# A nanobody against a DUF1311 domain-containing protein

The surface this nanobody covers is a helical face of a DUF1311 domain-containing protein from Pseudomonadota, where nonpolar side chains lie among charged and amide groups. All structures and effects on binding described here are computed predictions, not laboratory measurements.

Target sequence: MNARDSTCRNIVVTAELVQCLNQALKASDTKLNQTYAQVKSLLSPEDRRALTHAQQLWIQYRDANCKAEYNLYGGGSGGPPTHLACLEAETRARDASLKRSFGWLQEKAGS

Starting nanobody: EVQLVESGGGVVQPGGSLRLSCVASRIIYTLQPMAWYRQTPGNQRDWLATIDSPGNTKYADSVKGRFTVSRDNAKNTVYLQMNSLRPEDTALYYCRDELYEYWGQGTLVTVSS

Residues are numbered sequentially along each chain, without an antibody scheme.

Two binder loops make most of the starting contacts. In CDR1, Ile27, Tyr29 and Thr30 meet target Leu25, Asp29, Arg62, Asp63 and Leu87. In CDR3, Leu99, Tyr100, Glu101 and Tyr102 cover a patch that includes target Asn33, Tyr36, Lys40, Gln56 and Ile59. Each round modifies the running best, initially this design, and is compared with it.

## Round 1: I27P, L99M and Y102F

Together, I27P, L99M and Y102F are predicted to weaken binding greatly. Beforehand, binder Ile27 hydrogen-bonds through its backbone to target Arg62, while Leu99 and Tyr102 rest against target Tyr36 and Gln56, respectively. The variant cannot be placed reliably. Proline may distort CDR1, but the three effects cannot be separated.

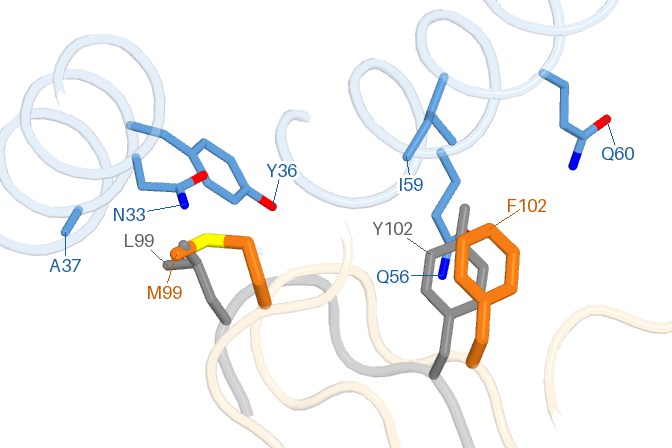
L99M and Y102F, with old side chains in gray, new ones in orange, and target residues, including Tyr36 and Gln56, in blue. Here and below, any dashes link polar atoms that lie close in one sampled model; some don't hold up in repeat predictions, and the text doesn't count them.

## Round 2: T30S, Q32E and L99I

The combination of T30S, Q32E and L99I is far inferior by the score. Binder Thr30 originally hydrogen-bonds to target Asp29, while binder Gln32 has no steady partner. No dependable arrangement emerges afterward, so added charge and altered shape are both possible causes.

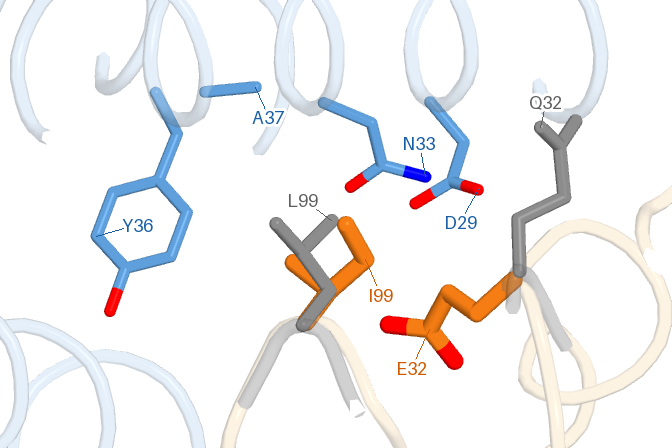
L99I and Q32E beside target Asp29, Asn33, Tyr36 and Ala37.

## Round 3: I27T, Y29I and Y102F

I27T, Y29I and Y102F are jointly predicted to strengthen binding. Binder Thr27 preserves the backbone bond to target Arg62. Ile29 gives up the tyrosine's contact with target Leu87 and sits against target Leu25, Lys26 and Asp29. In CDR3, Phe102 reaches target Ile59 as well as Gln56, and binder Glu101 gains a backbone hydrogen bond to that glutamine.

A better nonpolar fit in both loops is plausible, although no single change can take the credit. All three are carried forward.

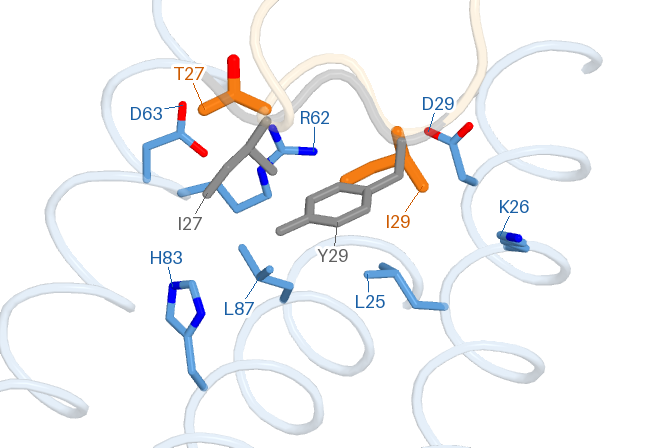
Y29I and I27T with target Leu25, Asp29, Arg62, Asp63 and Leu87.

## Round 4: I29T, L99P and F102L

For I29T, L99P and F102L, the predicted effect is strongly negative. All three replaced binder residues lie against the target, and the variant has no trustworthy placement. Threonine makes position 29 more polar, and proline may disturb the backbone that bonds to target Lys40.

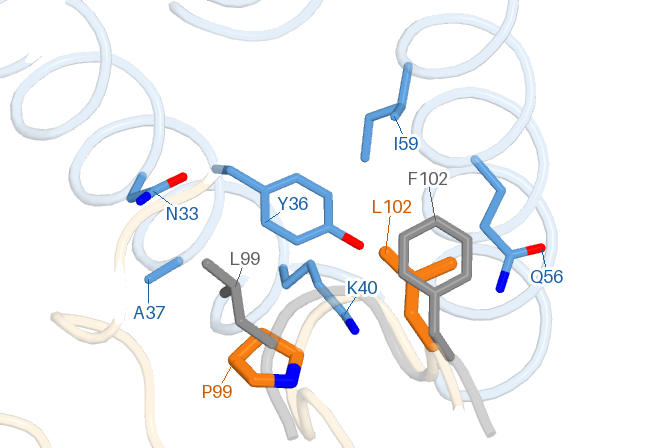
L99P and F102L near target Tyr36, Lys40, Gln56 and Ile59.

## Round 5: F102L

F102L alone is inferior by the score. Binder Leu102 still touches target Gln56 but loses target Ile59. The broad aromatic ring apparently spans the two in a way that leucine cannot, so Phe102 stays.

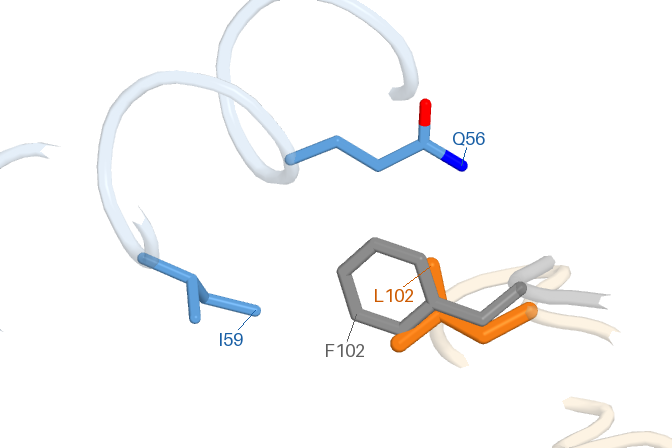
F102L beside target Gln56 and Ile59.

## Round 6: I29S

I29S is predicted to weaken binding sharply. Where binder Ile29 covers target Leu25, Lys26 and Asp29, serine only grazes Asp29. The nanobody shifts: its Thr27 loses target Arg62 and Asp63, and its Thr30 loses the hydrogen bond to target Asp29. Nonpolar bulk at position 29 seems to help seat CDR1.

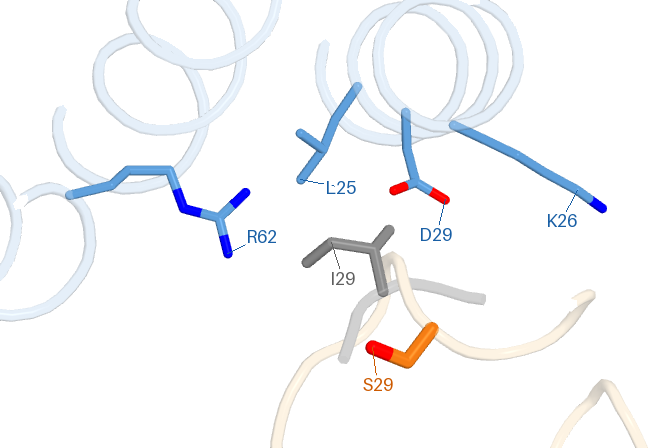
I29S among target Leu25, Lys26, Asp29 and Arg62.

## Round 7: T27S

The predicted effect of T27S is positive. Binder Ser27 keeps the backbone bond to target Arg62 and hydrogen-bonds to target Asp63, which threonine merely rests against. Removing the methyl group may free the hydroxyl to face the carboxylate. Binder Leu99 also gains a backbone hydrogen bond to target Tyr36. This variant becomes the running best.

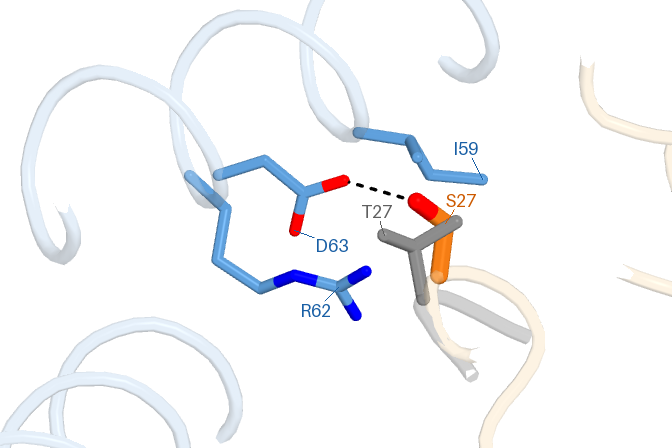
T27S next to target Ile59, Arg62 and Asp63.

## Round 8: I29T, Y100R and F102Y

With I29T, Y100R and F102Y, the design is far inferior by the score. Binder Tyr100 normally hydrogen-bonds to target Asn33 and lies against target Tyr36, Gln55 and Ile59. Each change makes a packing side chain more polar, which may be why no reliable complex is modelled.

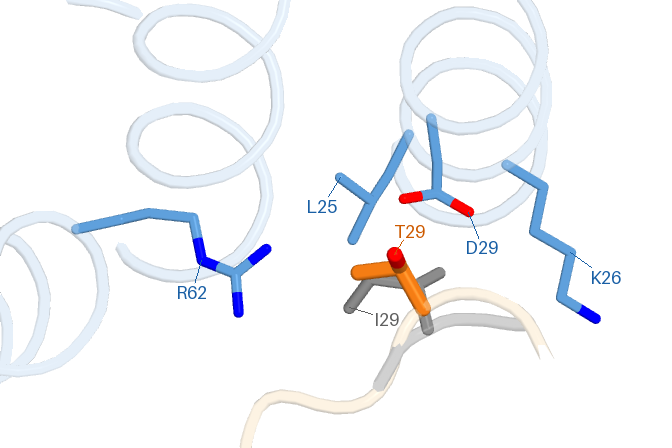
I29T, overlaid on the earlier design's pose, with target Leu25, Lys26 and Asp29.

## Round 9: I29S

I29S, now in the Ser27 background, has a large negative predicted effect. Serine again loses target Leu25 and scarcely reaches target Asp29, and a new contact between binder Tyr100 and target Asn33 does not compensate. The agreement across two backgrounds points to the lost isoleucine packing.

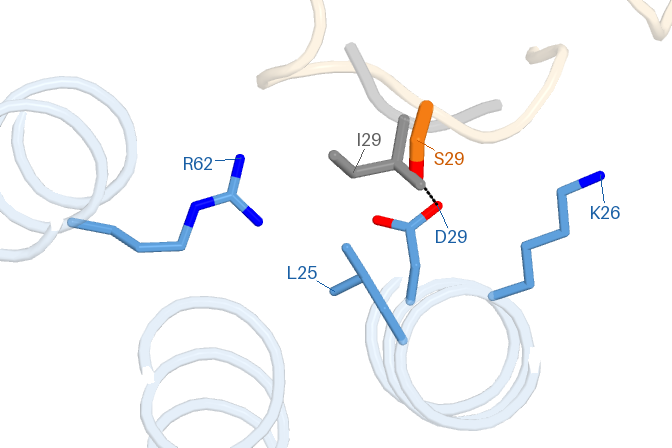
I29S facing target Leu25, Lys26, Asp29 and Arg62.

## Round 10: S27D

S27D is predicted to weaken binding substantially. The backbone bond to target Arg62 survives, but the hydroxyl that bonds to target Asp63 gives way to a carboxylate. Repulsion between the neighbouring negative charges is the likely cause.

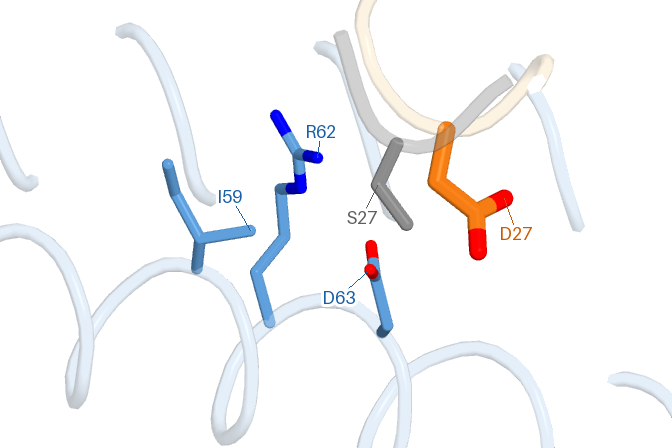
S27D beside target Ile59, Arg62 and Asp63.

## Round 11: Y100A

Y100A proves far inferior by the score. Alanine has neither the ring that meets target Tyr36, Gln55 and Ile59 nor a hydroxyl to offer target Asn33. This one change leaves the nanobody without a convincing placement, suggesting that its Tyr100 is an anchor.

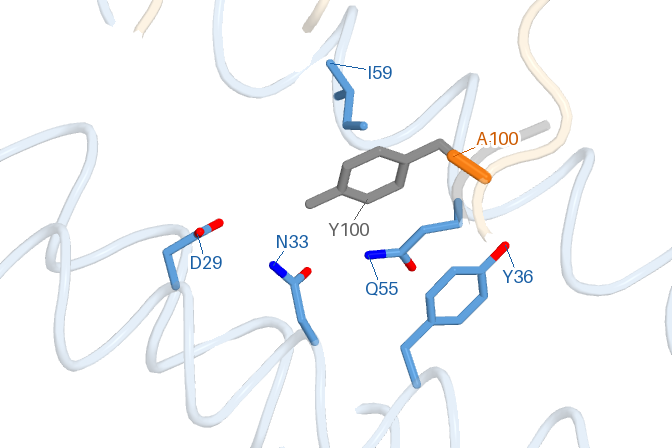
Y100A, overlaid on the earlier design's pose, with target Asn33, Tyr36, Gln55 and Ile59.

## Round 12: T30N, Q32N and F102Q

The predicted effect of T30N, Q32N and F102Q is strongly negative. In the running best, Thr30 bonds to target Asp29, Gln32 brushes target Asn33, and Phe102 spans target Gln56 and Ile59. The new contacts are uncertain. Losing the ring probably contributes, as in round 5, but the CDR1 changes may matter too.

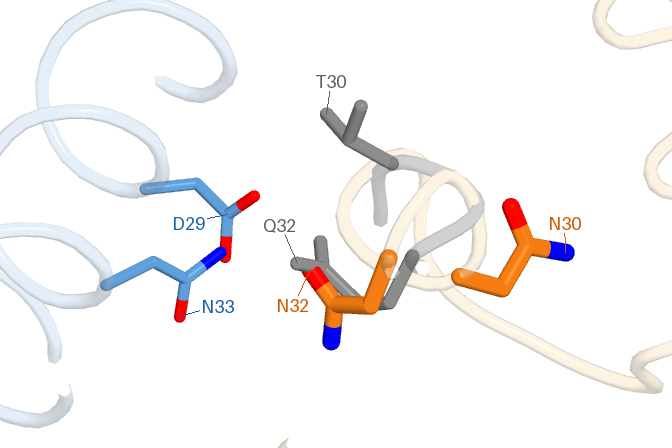
Q32N and T30N, overlaid on the earlier design's pose, near target Asp29 and Asn33.

## Round 13: S27R, I29L and Y100S

S27R, I29L and Y100S together are predicted to weaken binding severely. Arginine could in principle pair with target Asp63, but there is no credible geometry in which to check this. Removing the binder's Tyr100 ring may be enough to explain the result, which therefore says little about the other two changes.

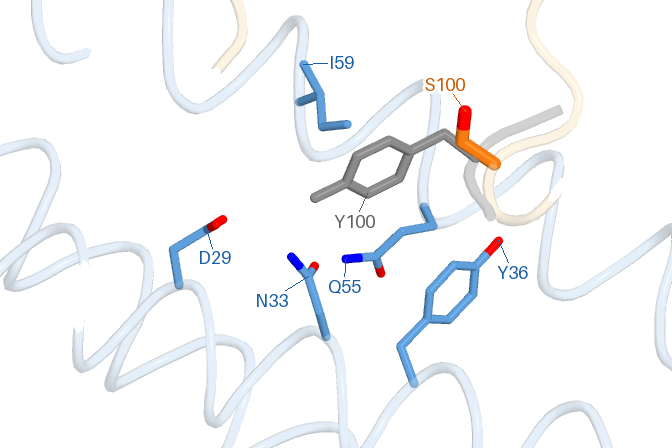
Y100S, overlaid on the earlier design's pose, with target Asn33, Tyr36, Gln55 and Ile59.

## Round 14: N56F, L99I and F102Y

The variant with N56F, L99I and F102Y is much inferior by the score. Binder position 56, in CDR2, has no steady target contact before or after. Ile99 keeps the backbone bonds to target Tyr36 and Lys40 but loses leucine's packing against target Asn33 and Ala37, perhaps because it branches closer to the backbone. Tyr102 loses target Ile59. Thinner CDR3 packing is a reasonable explanation, though no change is isolated.

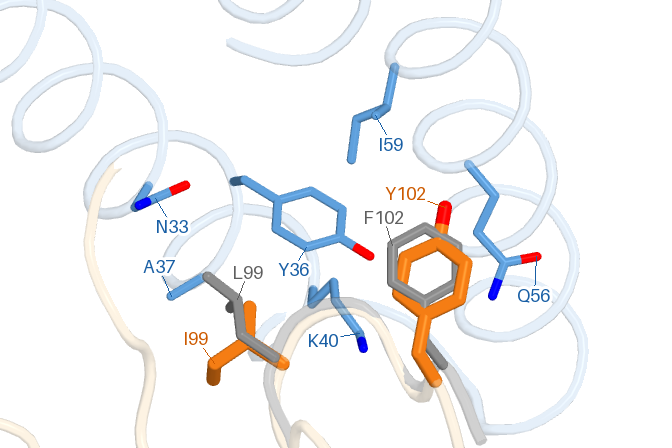
L99I and F102Y with target Asn33, Tyr36, Ala37, Gln56 and Ile59.

## Round 15: T30V

The predicted effect of T30V is roughly neutral. Binder Thr30 hydrogen-bonds to target Asp29. Valine, similar in shape but lacking the hydroxyl, makes a backbone hydrogen bond there and leans on target Lys26 and Asp29. These contacts may offset the loss. The running best keeps threonine.

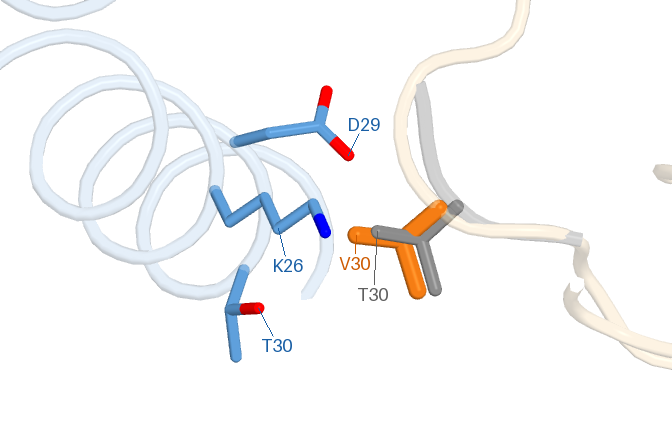
Binder change T30V near the target's Lys26, Asp29 and Thr30.

## Round 16: I29G, T30S and Y100R

Combining I29G, T30S and Y100R is predicted to weaken binding greatly. Glycine removes the side chain that meets target Leu25, and arginine replaces the ring beside target Tyr36. The variant's position is unresolved, but rounds 6, 9 and 11 suggest that either loss could be costly.

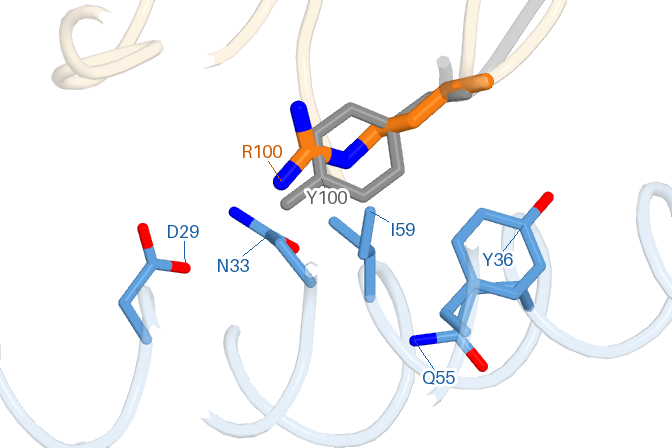
Y100R, overlaid on the earlier design's pose, with target Asn33, Tyr36, Gln55 and Ile59.

## Round 17: S27N, L99Q and E101T

S27N, L99Q and E101T have a large negative predicted effect. Binder Glu101 forms a salt bridge with target Lys40, which uncharged threonine cannot reproduce, and glutamine brings an amide to where leucine meets target Tyr36 and Ala37. Asparagine also replaces the serine bonded to target Asp63. With no secure model of the complex, the cause remains open.

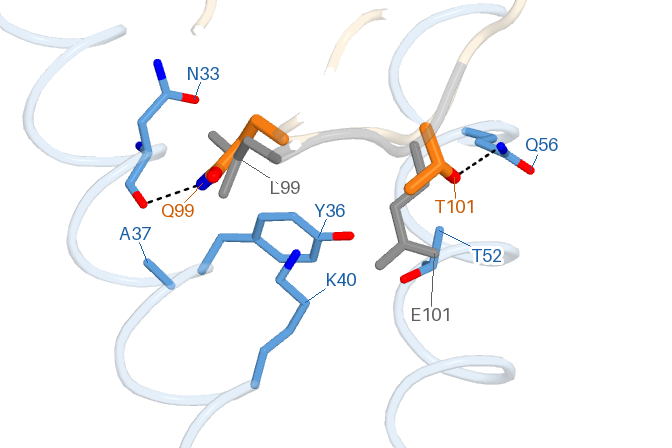
L99Q and E101T beside target Tyr36, Ala37, Lys40 and Thr52.

## Round 18: L99I, Y100V and E101D

L99I, Y100V and E101D give a design that is far inferior by the score. Valine removes the ring lying against target Tyr36, aspartate shortens the reach toward target Lys40, and isoleucine reshapes position 99. Any of these could contribute, and the placement is too uncertain to tell them apart.

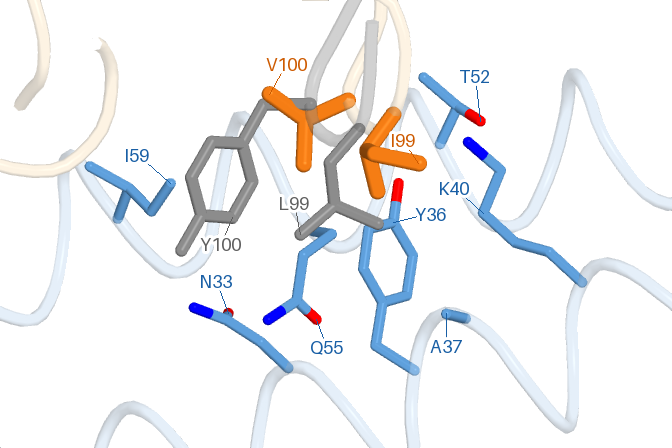
Y100V and L99I, overlaid on the earlier design's pose, with target Asn33, Tyr36, Ala37 and Ile59.

## The final design

The overall best is the round 7 design, which differs from the start by I27S, Y29I and Y102F. It is far superior to the start by the score, and its interface is predicted with confidence.

Final nanobody: EVQLVESGGGVVQPGGSLRLSCVASRSIITLQPMAWYRQTPGNQRDWLATIDSPGNTKYADSVKGRFTVSRDNAKNTVYLQMNSLRPEDTALYYCRDELYEFWGQGTLVTVSS

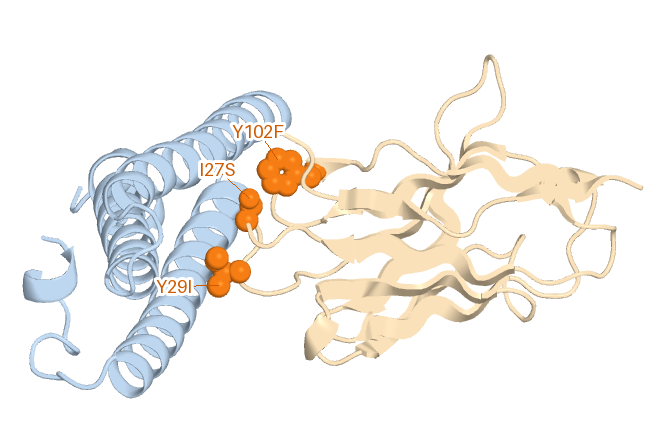
The whole final complex, with the target in pale blue, the binder in pale orange, and side chains that differ from the start as orange spheres.

## What this target wants from a binder

In CDR1, the predictions favor a small hydrogen-bond donor at position 27, serine, facing target Asp63, and a nonpolar side chain at 29, isoleucine, against target Leu25. Position 30 accepts either threonine or valine.

In CDR3, they favor tyrosine at 100 between target Asn33, Tyr36, Gln55 and Ile59, and phenylalanine at 102 across target Gln56 and Ile59. They also support keeping binder Leu99 against target Tyr36 and Ala37, and binder Glu101 paired with target Lys40, although these two positions are varied only alongside others.

The changes to avoid, according to the predictions, are a negative charge at binder position 27, a small polar residue at 29, and removal of the aromatic ring at 100 or 102.